The binder, an antibody Fv, covered a patch of a bacterial TalC/MipB family fructose-6-phosphate aldolase. At the centre of this surface lay a helical stretch rich in aspartate and glycine, bordered by loops carrying hydrophobic side chains, an asparagine and an arginine. All structures and binding effects described here were computed, and none was measured.

Target sequence: MHTLASQGIKTNVTLIFSVAQGLMAAKSGATYISPFVGQLDDGGNEGLKLIRDLRTVMDNYGFSTEIIASSLRTIKDVEEVAIASSHIAAIPEALIPSLWEHALTTEGIAQYTRDWGNMNGPT

Starting design: VH: EVQLVESGGGLMRPGGSLKLSCAASGFTFSDYGMSWVRQTPEKRLEWVAYISSSGSRIYYADTEKGRFTISRDNAKNTLYLQLSSLKIEDTAMYYCVRLSYSGGFFDYWGQGTSVTVSS VL: DIKMTQSPSSMYASLGERVTFTCKASQDVMQLVSWFQQRPGKSPKTLIYRASILADGVPSRFSGSGSGQDYSLTISSLEYEDMGVYFCLQDLDYPRTFGGGTKLELK

Predicted starting complex, target first:
């Protein structure tokens, strides 16, 4: 990982299930880390807590690594990871219509969906 | 020494009700999500239901919608499946399955309890 | 729902042969695939999770691989106790869905 980052190659370390995994990926120069919220929730962990803890660690160490909240299953999950300060959310295609239908303002919903659906976050 | 022991299966007529139990031991039951998986006479495996460690999140397969209720009693280390409005196609071996703590994959299976629905 | 397709429904192999089972998902399942072995008369047993990681106590002759929609389980040298049915499962989303299984039979 560190070798690839030093060559300017952007990397995404997926299948992050702990703060330690995320920290090691960031110290190795990963551009993105992808914690899998739904799988953590399935087992017995709280995936949202992992998002908050990873964000705190990235900020405390000054890493430029960004968090892509992954394995989101409901609209509530999408909203909660945004509130928990995930940089990016990987929104399943099946949820996009539901995001569209939650508000009465079509233009506002379209902008929100594009921001989340494009997987673009601040660098 | 994780152990999952199912019970409560039997022979039922269509429209009947049955409550399955799964006694868990060898691990801290309240830390783990749990599922029921069934195996049809044709040997196909079908996921039936899931319940989170606290019971706060529950999912059902579409074919059981409104007829089955998963529940757990963490004080008794027991998982339940209430089967109602039984149909012939509910005939199967029902397995209690633990989801791994760190990643939610199925890591341990019970021995199963048999449910037969026939007229 | 994510469909998992296993074919063929049966395989024949001799002891010592390399055997490979395949499983295709109807969409990218991000390597969240598990494999199970069911010996005759027994409950399923987890062999592999996250496409390639051996579950505890599983012999090293078993391995898994794959990404995207295409996944495989390999037995490097078939042993007599490996007879049974092999199932894949996607662990990405609910409903969790199994493949139809492949029965491994002695040639």
């Amino acid at each position: 990982m560190h070798t690839l980052a030093s060559q300017g190659i952007k990397t995404n370390v997926t299948l992050i299930f702990s703060v330690a995994q995320g920290l090691m990926a960031a110290k190795s120069g990963a551009t993105y880390i992808s914690p899998f919220v739904g799988q953590l929730d399935d087992g017995g962990n709280e995936g949202l807590k992992l998002i908050r803890d990873l964000r705190t660690v990235m900020d405390n160490y000054g890493f430029s690594t960004e968090i892509i909240a992954s394995s989101l299953r409901t609209i509530k999950d999408v909203e909660e990871v945004a509130i928990a300060s995930s940089h990016i959310a990987a929104i399943p295609e099946a949820l996009i219509p539901s995001l569209w239908e939650h508000a009465l303002t079509t233009e506002g919903i379209a902008q929100y969906t594009r921001d989340w659906g494009n997987m673009n976050g601040p660098t | 020494e994780v152990q999952l022991v199912e019970s409560g299966g039997g022979l039922m007529r269509p429209g009947g009700s049955l409550k399955l139990s799964c006694a868990a031991s060898g691990f801290t039951f309240s830390d783990y999500g749990m599922s029921w998986v069934r195996q049809t006479p044709e040997k196909r495996l079908e996921w039936v239901a899931y319940i989170s460690s606290s019971g706060s999140r529950i999912y059902y397969a579409d074919t059981e919608k409104g007829r089955f209720t998963i529940s757990r009693d963490n004080a008794k280390n027991t998982l339940y499946l209430q089967l109602s409005s039984l149909k012939i196609e509910d005939t199967a071996m029902y397995y209690c399955v633990r989801l791994s703590y760190s990643g939610g994959f199925f890591d341990y299976w019970g021995q199963g309890t048999s449910v037969t629905v026939s007229s | 729902d994510i469909k998992m397709t296993q074919s063929p429904s049966s395989m024949y192999a001799s002891l010592g042969e390399r055997v490979t089972f395949t499983c295709k998902a109807s969409q990218d399942v991000m390597q969240l695939v598990s494999w199970f072995q069911q010996r005759p008369g027994k409950s399923p047993k987890t062999l592999i999770y996250r496409a390639s990681i051996l579950a505890d106590g599983v012999p090293s002759r078993f391995s898994g691989s794959g990404s995207g929609q295409d996944y495989s389980l390999t037995i490097s040298s078939l042993e007599y106790e490996d007879m049974g049915v092999y199932f894949c499962l996607q662990d990405l989303d609910y409903p969790r869905t199994f493949g139809g299984g492949t029965k491994l039979e002695l040639k």

Numbering is sequential along each chain. Antibody residues are marked HC (heavy chain) or LC (light chain), and unmarked residues belong to the target. Each step was compared with the parent, the best design up to that point.

At the start, HC Tyr50, HC Leu99, LC Tyr94 and LC Arg96 surrounded Asp42, while HC Gly33 made a backbone hydrogen bond with Gly43. The light chain also covered Leu15, Phe17 and Phe36.

## Step 1: HC 102 and LC 32

Changing HC serine 102 to arginine and LC leucine 32 to threonine left computed binding about level. In CDR-H3, the arginine only grazed Phe17 and Leu40, much like the serine. In CDR-L1, the leucine had rested against Leu15, Phe36 and Gln39, whereas the shorter threonine kept just Phe36. LC Leu92 also lost its backbone hydrogen bond to Gln39, but LC Arg96 no longer sat close to the similarly charged Arg73, which may have offset the losses. The parent was kept.

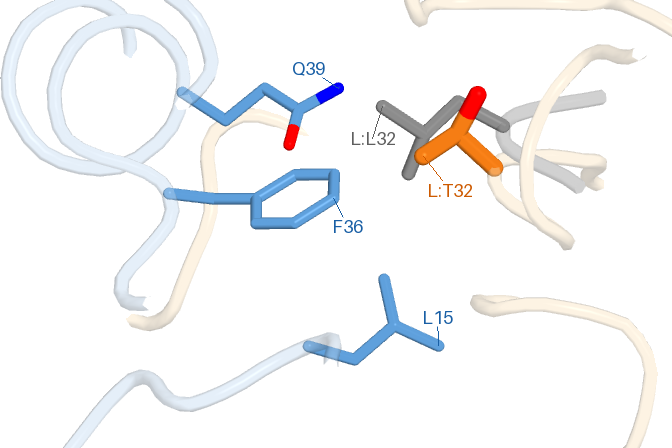
LC leucine 32 to threonine beside Leu15, Phe36 and Gln39, with the old side chain in gray, the new in orange and target residues in blue. These views use one predicted model apiece and draw its polar contacts as dashes; the text goes by what most predictions agree on, which may be fewer bonds.

## Step 2: HC 102 and HC 104

HC serine 102 to leucine, with HC glycine 104 to asparagine, was strongly disfavored by the calculation. The serine had lain loosely by Phe17, Leu40 and Asn45, and the glycine by Gln39, Asp42 and Gly43. The variant had no reliable bound structure, so its contacts could not be read. Glycine permits tight fits and unusual backbone angles, which CDR-H3 may have needed here.

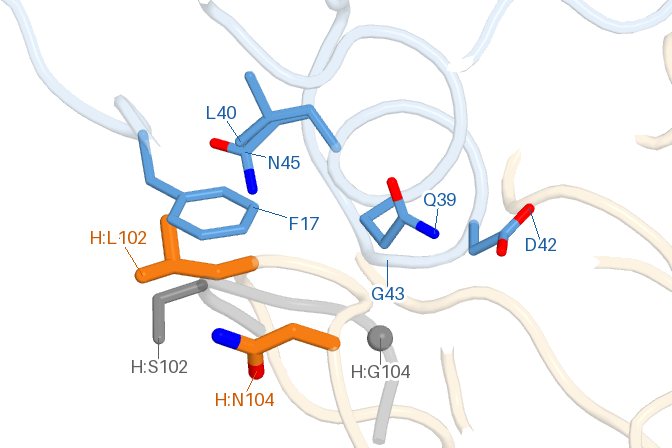
HC serine 102 to leucine and HC glycine 104 to asparagine, near Phe17, Gln39, Leu40, Asp42, Gly43 and Asn45.

## Step 3: HC 104 and LC 94

With HC glycine 104 to arginine and LC tyrosine 94 to arginine, the modelled interaction got much weaker, and its geometry was uncertain. The CDR-L3 tyrosine had hydrogen-bonded to Asp42 and lain against both it and Arg73. An arginine there could have been repelled by Arg73, and the other may have crowded CDR-H3.

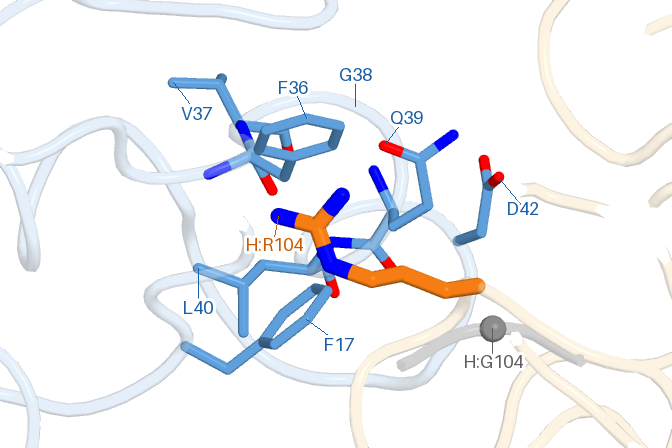
HC glycine 104 to arginine, overlaid on the parent's pose, among Phe17, Phe36, Gln39, Leu40 and Asp42.

## Step 4: HC 32 and HC 99

HC tyrosine 32 to histidine and HC leucine 99 to isoleucine made little difference to computed binding. The CDR-H1 histidine skimmed Gly43, as the tyrosine had. In CDR-H3, the isoleucine preserved the leucine's contact with Asp42 and also reached Gly43, as suited a side chain of similar size and character. The starting design remained the parent.

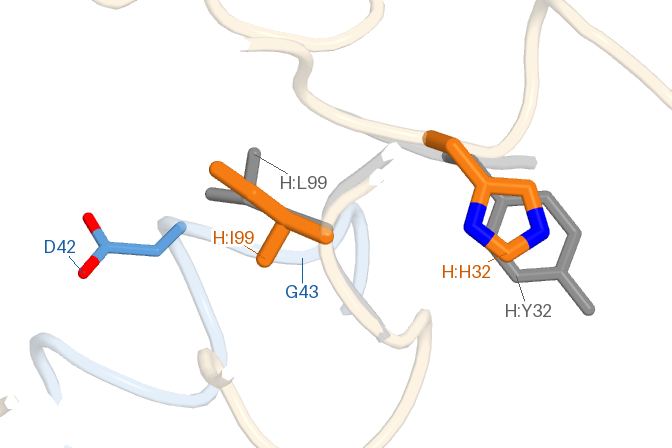
HC leucine 99 to isoleucine and HC tyrosine 32 to histidine, beside Asp42 and Gly43.

## Step 5: HC 53 and HC 99

After HC serine 53 to tyrosine and HC leucine 99 to arginine, computed binding went down sharply. No dependable complex emerged. The CDR-H2 serine had only brushed Gly44, and a ring may not have fitted there. Although arginine could in principle pair with Asp42, LC Arg96 already did so.

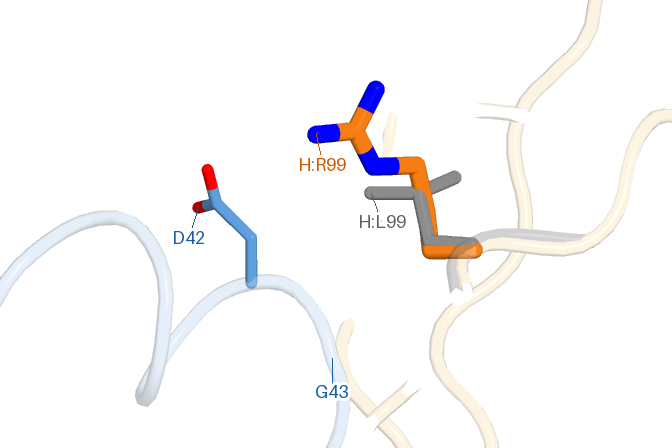
HC leucine 99 to arginine, overlaid on the parent's pose, next to Asp42 and Gly43.

## Step 6: HC 53 and HC 99

The pairing of HC serine 53 to methionine with HC leucine 99 to valine was heavily disfavored by the calculation, which could not place the antibody convincingly. Valine may have been too short to cover Asp42. However, this step and the previous one both enlarged HC Ser53, so crowding near Gly44 could also explain both.

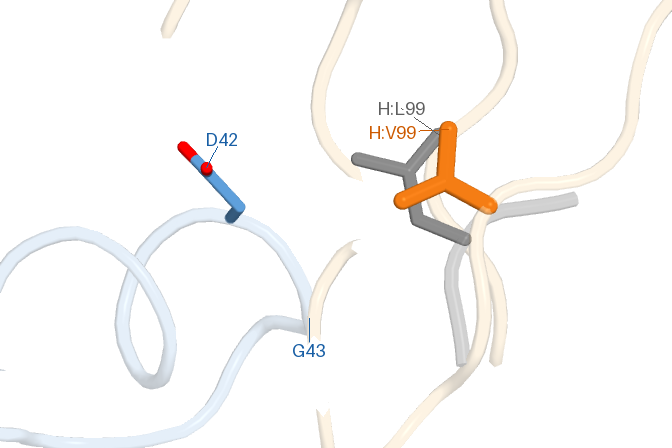
HC leucine 99 to valine, with Asp42 and Gly43.

## Step 7: HC 57 and LC 92

HC arginine 57 to leucine and LC leucine 92 to proline made the modelled interaction far weaker, leaving no trustworthy structure. The CDR-H2 arginine had offered a complementary charge near Asp41, though it hardly touched it. The backbone of LC Leu92 had hydrogen-bonded to Gln39 and Arg73, and proline's rigid ring could have distorted that part of CDR-L3.

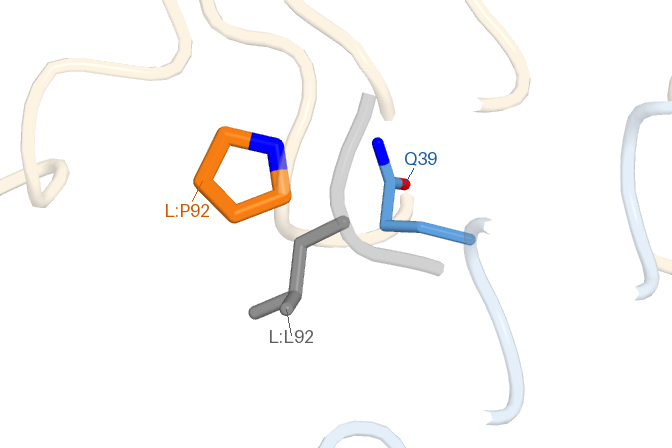
LC leucine 92 to proline, beside Gln39.

## Step 8: HC 100 and HC 102

When HC serine 100 went to threonine and HC serine 102 to glycine, computed binding went down steeply and the binding mode was unresolved. Both serines had touched the target only lightly, HC Ser100 at Gly43, so their contacts did not explain the result. The shape or flexibility of CDR-H3 may have changed.

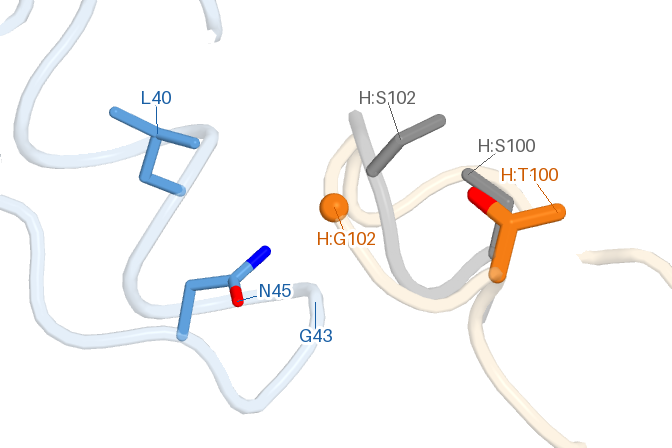
HC serine 102 to glycine and HC serine 100 to threonine, near Leu40, Gly43 and Asn45.

## Step 9: HC 50 and HC 100

HC tyrosine 50 to histidine, together with HC serine 100 to aspartate, was favored by the calculation. The smaller CDR-H2 ring stayed against Asp42 but gave up the tyrosine's hydrogen bonds to the backbone of Asp41 and Asp42. The aspartate lightly touched Gly44 as well as Gly43, and HC Tyr101 gained a backbone hydrogen bond with Gly44. CDR-H3 may have settled more closely on the target, though neither change could be credited alone. Both were carried forward.

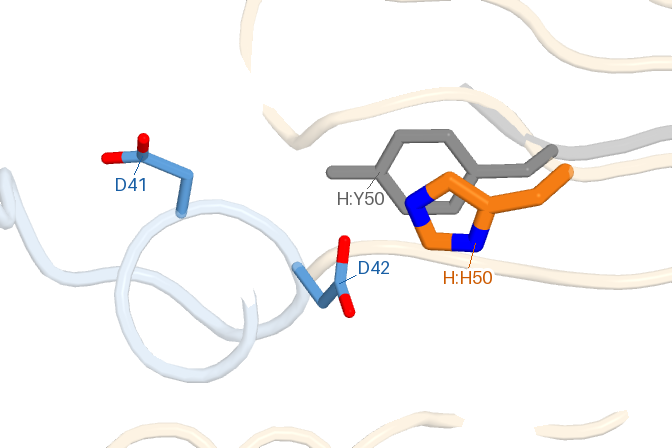
HC tyrosine 50 to histidine, next to Asp41 and Asp42.

## Step 10: HC 104 and LC 32

Combining HC glycine 104 to isoleucine with LC leucine 32 to glycine made the modelled interaction much weaker. No credible docked arrangement was found. Glycine removed the side chain that had covered Leu15, Phe36 and Gln39. Every replacement of HC Gly104 had now accompanied a large predicted loss, suggesting little room there, although each came with another change.

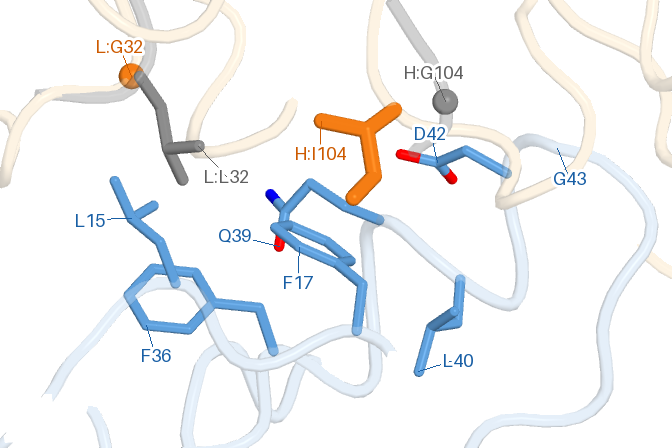
LC leucine 32 to glycine and HC glycine 104 to isoleucine, overlaid on the parent's pose, among Leu15, Phe17, Phe36, Gln39, Leu40, Asp42 and Gly43.

## Step 11: HC 32 and LC 30

With HC tyrosine 32 to leucine and LC methionine 30 to glutamine, computed binding went up. The leucine remained marginal to Gly43, and the CDR-L1 glutamine lay on Phe36 as the methionine had. Neighbouring LC Gln31 gained contact with Leu15. Meanwhile, HC Arg57 stopped resting on Asp41, and backbone hydrogen bonds from HC Tyr101 to Gly44 and LC Leu92 to Arg73 disappeared. These mixed shifts did not clearly explain the gain. The variant became the parent.

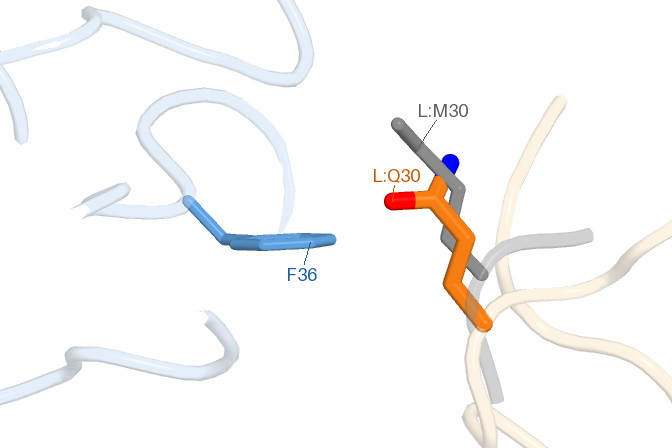
LC methionine 30 to glutamine, beside Phe36.

## Step 12: HC 54 and HC 101

The modelled interaction after HC serine 54 to aspartate and HC tyrosine 101 to lysine got stronger. The CDR-H2 serine had lacked a stable contact, whereas the aspartate hydrogen-bonded to Asn45, as HC Ser53 now did too. The tyrosine had lain on Gly44 and Asn45, hydrogen-bonding to the latter. The lysine instead formed a salt bridge with Glu46 and a backbone hydrogen bond with Gly44, while HC Arg57 settled back onto Asp41. Better matching of this polar edge probably helped, and both changes were retained.

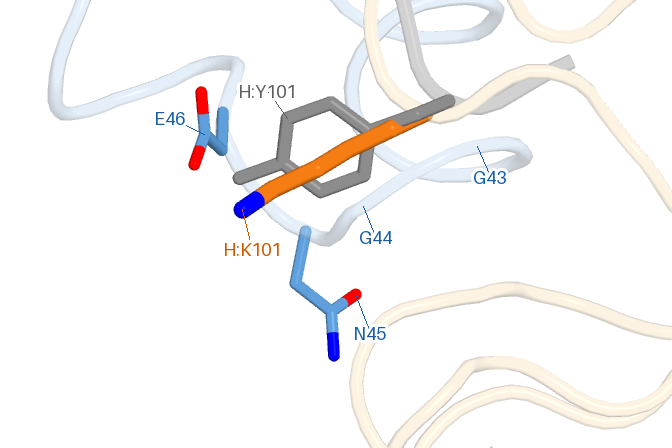
HC tyrosine 101 to lysine, with Gly43, Gly44, Asn45 and Glu46.

## Step 13: HC 50 and HC 54

Changing HC histidine 50 to tyrosine and HC aspartate 54 to lysine sent computed binding far down. The tyrosine regained a hydrogen bond to the Asp42 backbone, but the lysine found no lasting partner, and both HC 53 and HC 54 lost their bonds to Asn45. HC Lys101 traded its Gly44 backbone bond for contact with Asn45. At Arg73, HC Tyr59 lost contact while LC Leu92 recovered its bond. Disruption around Asn45 was a plausible cause, though the larger ring may have contributed. The parent stood.

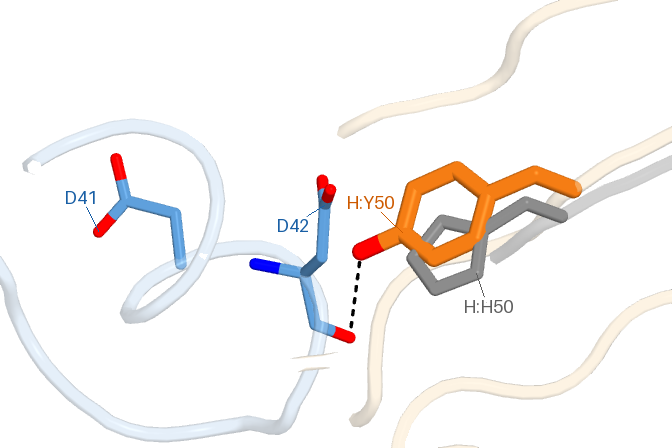
HC histidine 50 to tyrosine, next to Asp41 and Asp42.

## Step 14: HC 33 and HC 57

HC glycine 33 to phenylalanine, with HC arginine 57 to lysine, was strongly disfavored by the calculation and gave no well-defined complex. The CDR-H1 glycine had met Gly43 backbone to backbone, probably leaving no space for a ring. The arginine had made a salt bridge with Asp41 and a hydrogen bond to Asn45, which lysine's single amino group might not have sustained together.

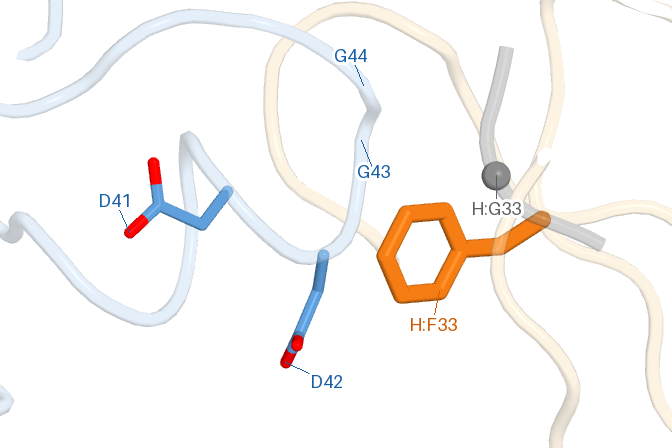
HC glycine 33 to phenylalanine, near Asp41, Asp42, Gly43 and Gly44.

## What the predictions favored

The best design came from step 12 and carried HC Leu32, HC His50, HC Asp54, HC Asp100, HC Lys101 and LC Gln30. Its computed binding was far above that of the start, and its interface was predicted with moderate confidence.

Final design: VH: EVQLVESGGGLMRPGGSLKLSCAASGFTFSDLGMSWVRQTPEKRLEWVAHISSDGSRIYYADTEKGRFTISRDNAKNTLYLQLSSLKIEDTAMYYCVRLDKSGGFFDYWGQGTSVTVSS VL: DIKMTQSPSSMYASLGERVTFTCKASQDVQQLVSWFQQRPGKSPKTLIYRASILADGVPSRFSGSGSGQDYSLTISSLEYEDMGVYFCLQDLDYPRTFGGGTKLELK

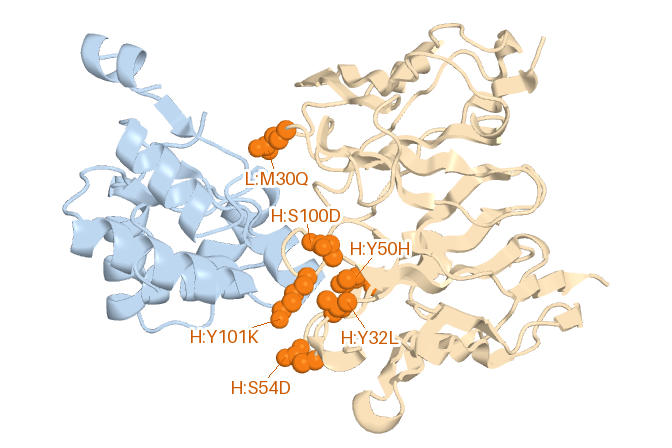
The whole final complex, with the target in pale blue, the antibody in pale orange and side chains differing from the start as orange spheres.

The predictions favored enclosing Asp42 with HC His50, a leucine or isoleucine at HC 99, the hydrogen-bonding ring of LC Tyr94 and the positive charge of LC Arg96. Along the polar edge, they favored arginine at HC 57 for Asp41, lysine at HC 101 for Glu46, and small hydrogen-bonding side chains at HC 53 and HC 54 for Asn45. Leu15, Phe17 and Phe36 were covered by medium or long side chains at LC 30 to 32 and LC 50, which could be polar, while the backbone of LC 91 and LC 92 held Gln39.

The calculation disfavored designs with side chains in place of HC Gly33 or HC Gly104, bulk at HC 53, lysine at HC 54, replacements for HC Arg57, proline at LC 92 or arginine at LC 94. Because every change came in a pair, these preferences remained inferences.